# Side-chain swaps in an antibody against kinetoplastid membrane protein 11C

Target, *Leishmania infantum* kinetoplastid membrane protein 11C: MATTYEEFSAKLDRLDEEFNRKMQEQNAKFFADKPDESTLSPEMKEHYEKFERMIREHTEKFNKKMHEHSEHFKQKFAELLEQQKAAQYPSK

Starting antibody Fv: VH: QITLKESGPTLVKPTQTLTLTCTVSGFDLDDYFMNWIRQPPGKALEWLGVIAPPFYKLYNAAFMSRLTITKDNSKNQVVLTMNNMDPVDTATYYCARVDPYLEVNGFDYWGQGTLVTVSS VL: DIQMTQSPSSLSASVGDRVTITCKASQDIFIWLAWYQQKPGKAPKLLIYDATILETGVPDRFSGSGYGTDFTFTISSLQPEDIATYFCQQILLFPFTFGQGTKLEIK

Structure prediction before any mutation:
């Protein structure tokens, strides 16, 4: 049966939200492996913090890339619906 | 030139501890996720775990009770230690890297692998 | 854990044939799928990442498609050097998981 633009778009938005949640869960597993801060030298503490900043920045990059793909598929679906309408009502 | 090479014993008796070393060149271990993957003869690849900068580790739950991954940046080495080996652990063991910036989302470089046989 | 299921498990084809292998994930992995070629006695070689992007140096007869849970790997015109086992892999969530492989032979 035909899927509406609104149904398709809502599915992609739910997938974006699920992706963001799964990335946060995965990052939390890494961050839970951090040694007790009382056992870390100041230099080692800075190395852990630098990595944590890097991962947060790249999680944002991943989320952006995922969102861009989602918006691309919404656009392609809209184009297909317009083609379907044109085939149903040909200009000649 | 980027290279990875696994080294260590090729024969281990049941219950013994396996130690494998992955020696790398051409890149900094603090810039990459270093992974251990194994392949039992004729079977699918199994991901064992990862060590990420500086020393964050994550293990496959199926192996985590007997698995340790460490690294020494000054020696360009990543070390896999696996306790209580069993004949079902017979496999080719690989180290592989993945870019944490995820510009290439895959294991772009692998070592050649080393076959470890576990038998009495 | 995300299960990756490939089909077929093996296939035999002639030089010049179009070959298609499919991979199904047990849950949505969006685009985070890689394809590997493994020749006997060798490490896997990355061919395709992000479902569709060819790794540097990979011939353009190889291609990938798919989004979500259903993915396809295609060799447009099979060559003798393409004899290998091919694996899909998800790289979204730990533990990273691989398909069981498809053994490709030339008849």
């Amino acid at each position: 049966m035909a899927t509406t633009y609104e149904e398709f778009s809502a599915k992609l938005d739910r997938l974006d939200e699920e992706f963001n949640r799964k990335m946060q869960e995965q990052n939390a597993k890494f961050f839970a492996d951090k040694p007790d801060e009382s056992t870390l030298s100041p230099e080692m503490k800075e190395h852990y913090e630098k990595f944590e900043r890097m991962i947060r920045e790249h999680t944002e990059k991943f989320n952006k890339k995922m969102h861009e793909h989602s918006e691309h598929f919404k656009q392609k679906f809209a184009e297909l619906l317009e083609q379907q309408k044109a085939a149903q009502y040909p200009s000649k | 030139q980027i290279t990875l090479k696994e080294s260590g014993p090729t024969l281990v008796k049941p219950t013994q501890t396996l130690t494998l070393t992955c020696t790398v060149s051409g890149f900094d271990l603090d810039d990459y996720f270093m992974n251990w993957i194994r392949q039992p003869p004729g079977k699918a690849l199994e991901w064992l775990g990862v060590i990420a900068p500086p020393f964050y580790k994550l293990y496959n739950a199926a192996f985590m009770s007997r698995l340790t991954i460490t690294k020494d940046n000054s020696k360009n080495q990543v070390v896999l230690t696996m306790n209580n080996m069993d004949p079902v652990d017979t496999a080719t063991y690989y180290c592989a890297r993945v870019d944490p910036y995820l510009e290439v989302n895959g294991f772009d470089y692998w070592g050649q692998g080393t076959l470890v046989t576990v038998s009495s | 854990d995300i299960q990756m299921t490939q089909s077929p498990s093996s296939l035999s084809a002639s030089v010049g044939d179009r070959v298609t292998i499919t991979c199904k994930a047990s849950q949505d992995i969006f685009i985070w799928l890689a394809w590997y070629q493994q020749k006997p006695g060798k490490a896997p070689k990355l061919l395709i990442y992000d479902a569709t992007i060819l790794e540097t140096g990979v011939p353009d007869r190889f291609s990938g498609s798919g989004y979500g849970t259903d993915f396809t790997f295609t060799i447009s015109s099979l060559q003798p050097e393409d004899i290998a086992t091919y694996f899909c892999q998800q790289i979204l969530l730990f533990p990273f998981t691989f398909g069981q492989g498809t053994k490709l032979e030339i008849k």

The site was mostly helical, mixing hydrophobic residues such as Phe19, Phe30, Phe51 and Phe62 with charged ones such as Asp33, Lys61 and Lys65. Binder residues are marked VH or VL, unmarked residues are the target's, and numbering is sequential along each chain. All structures and binding effects here were computed, not measured.

## Round 1: VH Ala52Val

From what the model said, VH Ala52Val likely diminished binding. The alanine had rested against Phe30 and Phe51. The variant could not be placed reliably, leaving the cause unclear.

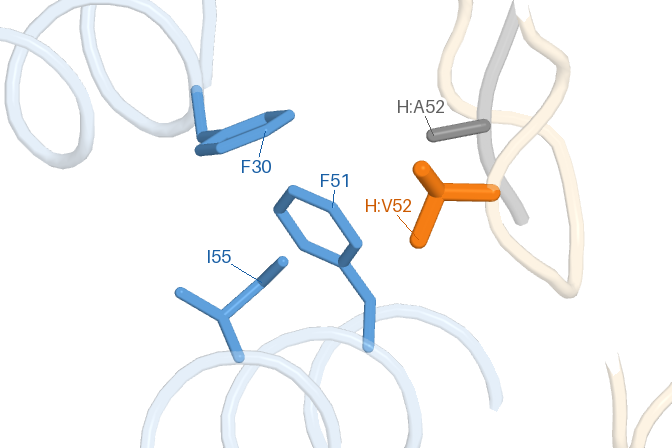
VH Ala52Val (old side chain gray, new orange) with target Phe30, Phe51 and Ile55 (blue). The close-ups each come from a single predicted structure, whose polar contacts are dashed; the text counts only contacts that most of the models share.

## Round 2: VH Ala52Glu, Tyr101Met; VL Phe30Met, Trp32Gln

These swaps were expected to lower affinity. They put a charge beside Phe30 and Phe51 and removed rings that had covered Phe19, Met54 and Phe62. Lost hydrophobic packing was a plausible cause, but no dependable structure emerged.

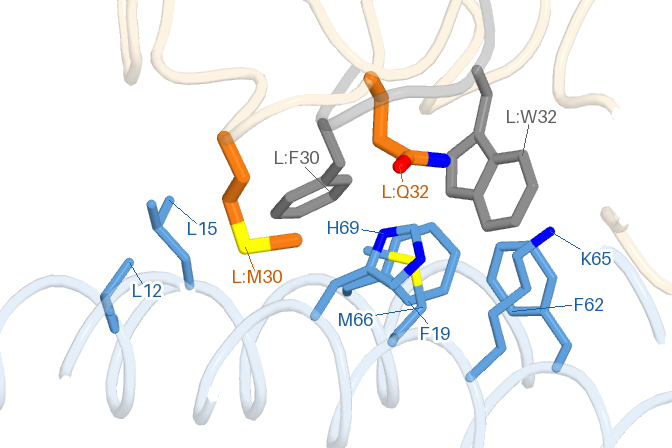
VL Phe30Met and Trp32Gln with target Leu15, Phe19, Phe62 and Met66.

## Round 3: VL Ile31Phe

Our model suggested that VL Ile31Phe did not affect recognition. The ring kept the contact with His69 and reached Lys65 and Met66, but VL Trp32 lost Lys65, perhaps offsetting the gain. The start remained the running best.

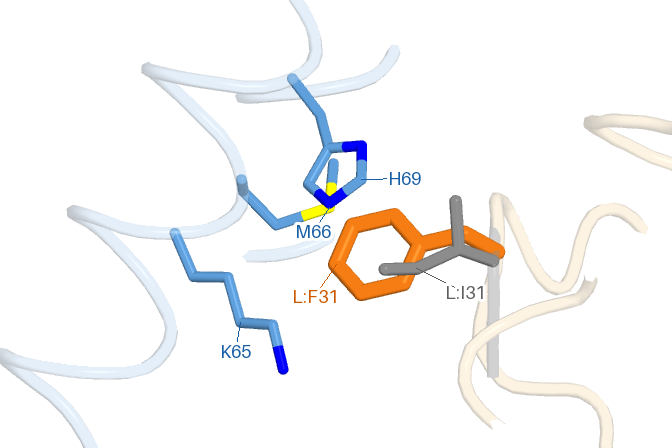
VL Ile31Phe with target Lys65, Met66 and His69.

## Round 4: VH Tyr56Leu

By the model's account, VH Tyr56Leu likely weakened binding. Tyrosine had nestled among Phe30, Phe31, Tyr48 and Phe51 and hydrogen-bonded to Glu52. Leucine's side chain could not make that bond, but its placement was too uncertain to settle the cause.

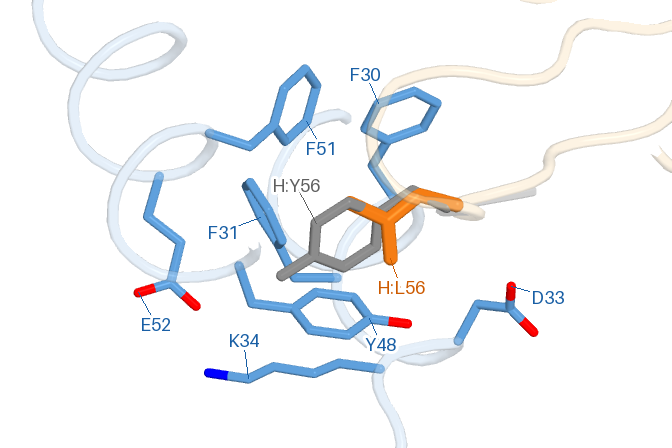
VH Tyr56Leu with target Phe30, Tyr48, Phe51 and Glu52.

## Round 5: VH Asn105Asp; VL Ile31Phe, Trp32Phe, Phe94Gln

This set was expected to raise affinity greatly, and it became the running best. VH Asp105 kept asparagine's contact with Phe62 and added salt bridges to Lys61 and Lys65, a natural pairing for a carboxylate.

VL Phe31 again reached Lys65 and Met66, while VL Phe32 retained Phe19 and Phe62. VL Gln94 gave up Phe30 but gained a backbone hydrogen bond with Lys29. Charge pairing may have helped, though no swap could be credited alone.

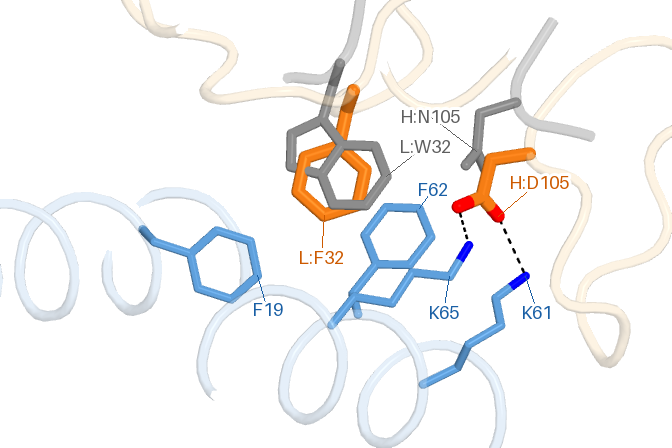
VL Trp32Phe and VH Asn105Asp with target Phe19, Lys61, Phe62 and Lys65.

## Round 6: VH Pro54Glu, Tyr56Leu, Tyr101Gly

Our model suggested that these swaps severely hindered recognition. The proline had lain against His47, Tyr48 and Phe51, and the tyrosines against residues including Phe30 and Met54. Glutamate may have suited that aromatic patch poorly, but there was no trustworthy structure to check.

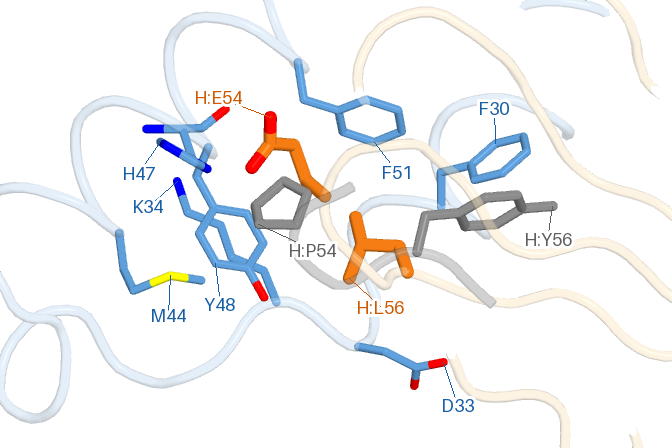
VH Tyr56Leu and Pro54Glu with target Phe30, His47, Tyr48 and Phe51.

## Round 7: VH Pro100Trp; VL Asp28Arg, Gln94Trp

According to the model, this trio likely diminished binding. VL Arg28 turned a repulsion with Glu18 into a salt bridge, and VL Trp94 reached Phe30. However, VH Trp100 lost proline's contacts with Met54 and Lys61, and VH Asp31 lost its bridge to Lys50. The losses apparently weighed more.

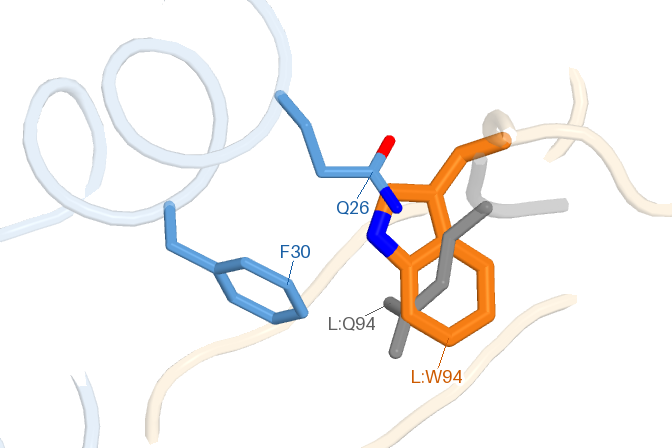
VL Gln94Trp with target Gln26 and Phe30.

## Round 8: VH Ala52Ile, Tyr56Ile; VL Asp28Glu

These swaps were expected to leave affinity intact and were not kept. VH Ile52 met Phe30, Phe51 and Ile55, where alanine had only grazed the target. VH Ile56 traded Lys29 and Phe30 for Tyr48, and VL Glu28 reached Leu15 and Lys22. VH Phe33 lost Phe30 and Ile55, so packing seemed mainly redistributed.

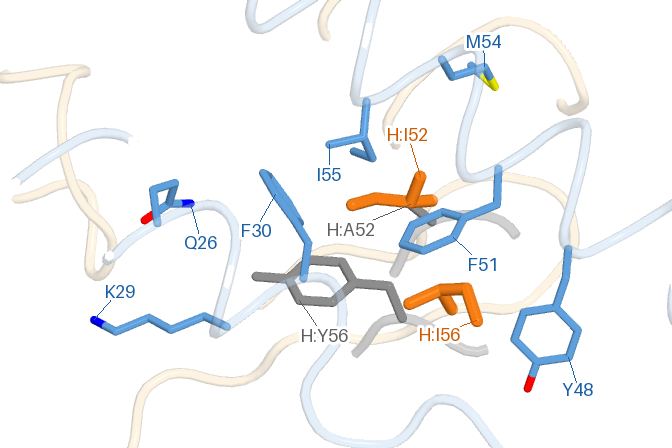
VH Tyr56Ile and Ala52Ile with target Phe30, Tyr48, Phe51 and Ile55.

## Round 9: VH Glu103Tyr, Asp105Asn; VL Gln94Phe

Our model suggested that this combination hindered recognition. Removing both VH acids erased their salt bridges to the Lys61 and Lys65 pair, and the binder shifted. New packing, by VH Tyr103 against Phe62 and VL Phe94 against Phe30, apparently could not compensate.

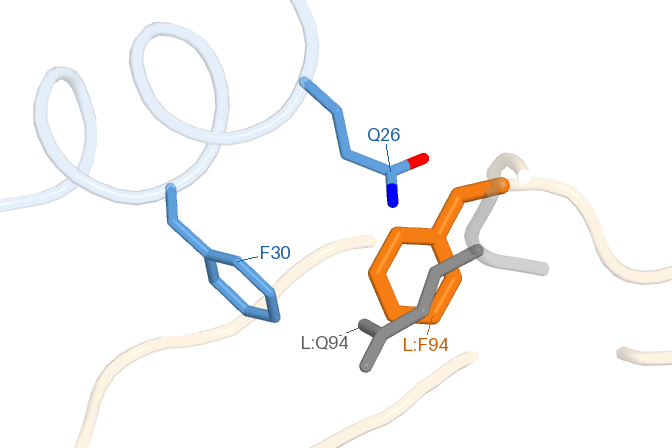
VL Gln94Phe with target Gln26 and Phe30.

## Round 10: VH Asp105Tyr; VL Phe30Tyr, Phe31Ile

From what the model said, these swaps likely diminished binding sharply. VH Tyr105 hydrogen-bonded to His58 but forfeited both lysine bridges. VL Tyr30 lost Glu18 and Lys22, and VL Ile31 lost Met66. Both charge pairing and packing probably suffered.

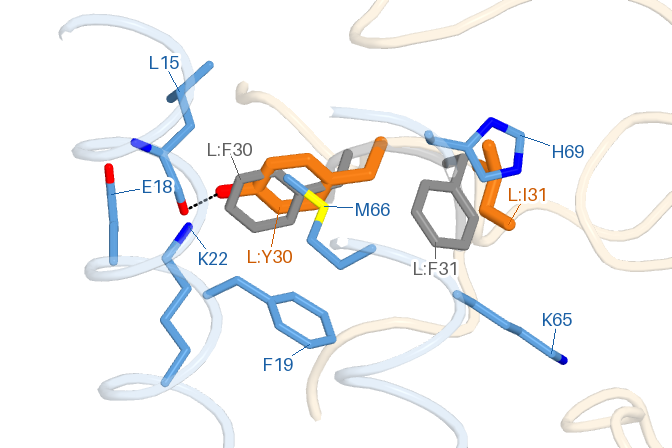
VL Phe30Tyr and Phe31Ile with target Leu15, Phe19, Met66 and His69.

## Round 11: VH Pro53Gly, Tyr56Leu, Tyr101Gly

This trio was expected to raise affinity, and it became the running best. VH Leu56 left Lys29 and Phe30 to sit among Phe31, Tyr48, Phe51 and Ile55, a fitting home for a hydrophobic side chain. VH Gly53, like proline, only brushed Phe51, while VH Gly101 gave up Met54 and Glu57.

Round 6 shared both tyrosine swaps, so the difference lay at VH positions 53 and 54. Glycine may have let the loop seat a leucine that had fared poorly alone in round 4.

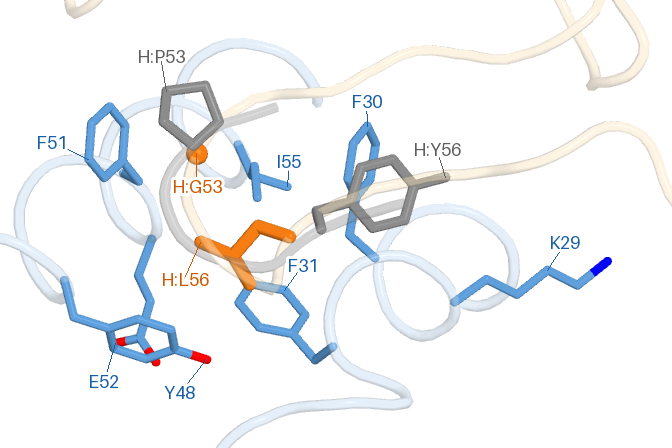
VH Tyr56Leu and Pro53Gly with target Phe31, Tyr48, Phe51 and Ile55.

## Round 12: VH Leu102Ser

Our model suggested that VH Leu102Ser enhanced recognition, and the swap joined the running best. Both residues made a backbone hydrogen bond with Lys61, so the contacts did not explain the gain.

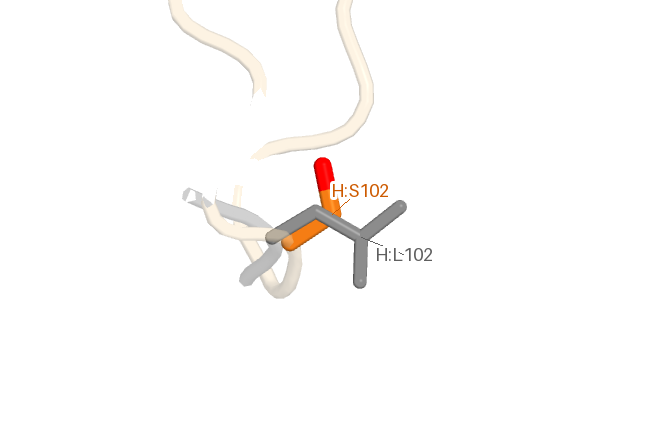
Close-up of VH Leu102Ser.

## Round 13: VH Gly53Leu, Leu58Asn, Pro100Leu; VL Asp50Tyr

By the model's account, this set likely weakened binding. The new leucines added contacts including Tyr48 and Ile55, but VH Asn58 lost Phe30, and VL Tyr50 replaced a salt bridge to Lys65 with packing. Those losses, or a less flexible loop, may have been responsible.

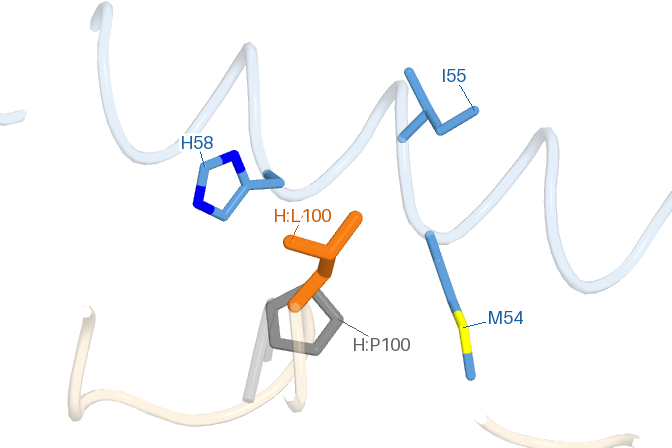
VH Pro100Leu with target Met54, Ile55 and His58.

## Round 14: VH Pro54Glu

VH Pro54Glu was expected to lower affinity slightly. Proline had pressed against Phe51, whereas glutamate merely skimmed Met44, Tyr48 and Phe51, and VH Lys57 lost its bridge to Asp33. This largely nonpolar patch probably offered a carboxylate little.

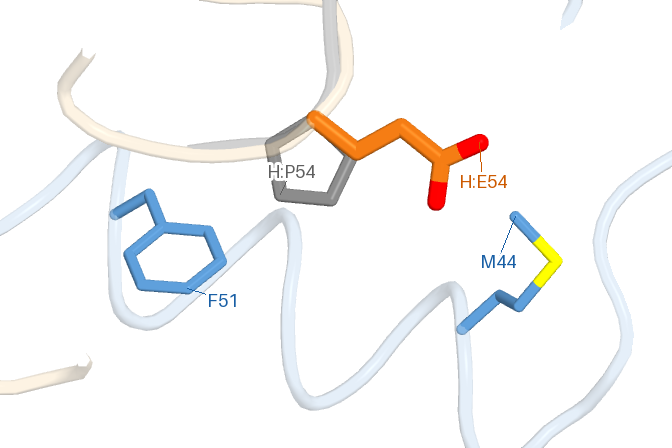
VH Pro54Glu with target Met44 and Phe51.

## Round 15: VH Leu56Gln, Asp105Asn; VL Phe31Leu

Our model suggested that these swaps hindered recognition. VH Gln56 kept leucine's hydrophobic neighbors but brought a polar amide among them. VH Asn105 exchanged both salt bridges for a hydrogen bond to Lys61, and VL Leu31 lost Met66. Each could have contributed.

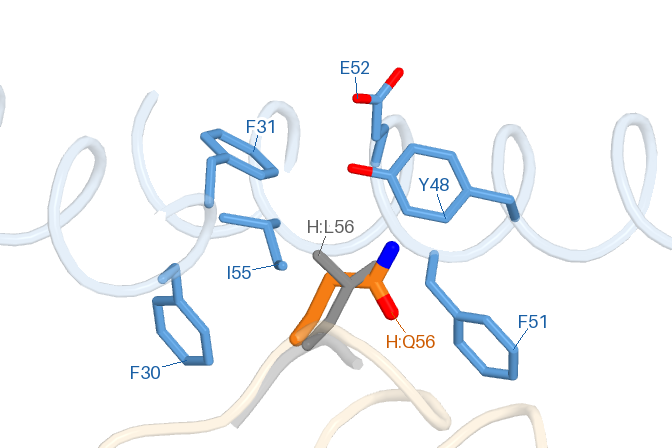
VH Leu56Gln with target Phe31, Tyr48, Phe51 and Ile55.

## The final design

The round 12 design ranked highest, with predicted binding far better than the start's. It carried VH Pro53Gly, Tyr56Leu, Tyr101Gly, Leu102Ser and Asn105Asp, plus VL Ile31Phe, Trp32Phe and Phe94Gln.

Final sequence: VH: QITLKESGPTLVKPTQTLTLTCTVSGFDLDDYFMNWIRQPPGKALEWLGVIAGPFLKLYNAAFMSRLTITKDNSKNQVVLTMNNMDPVDTATYYCARVDPGSEVDGFDYWGQGTLVTVSS VL: DIQMTQSPSSLSASVGDRVTITCKASQDIFFFLAWYQQKPGKAPKLLIYDATILETGVPDRFSGSGYGTDFTFTISSLQPEDIATYFCQQILLQPFTFGQGTKLEIK

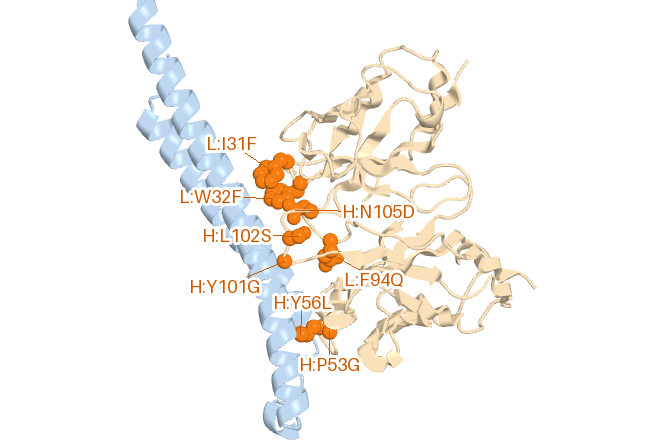
The final complex, with the target pale blue, the binder pale orange and side chains differing from the start as orange spheres.

## What this target wants

The predictions favored acids facing Lys61 and Lys65: VH Asp105, supported by VH Glu103 and VL Asp50. Every variant that removed one ranked lower, though always alongside other swaps.

They also favored hydrophobic cover on two patches. VH Pro54, Leu56 and Leu58 lined the surface around Phe30 and Phe51, while VL Phe30, Phe31 and Phe32 covered the target's Phe19, Phe62 and Met66. Small residues suited VH positions 53, 101 and 102, although only the serine's benefit was isolated.

On their own, valine at VH 52 and, mildly, glutamate at VH 54 were disfavored. Combined swaps also argued against glutamine at VH 56 and aromatics in place of VL Gln94, beside Gln26. Leucine at VH 56 was favored only in designs with VH Gly53, so a side chain is best judged together with its loop.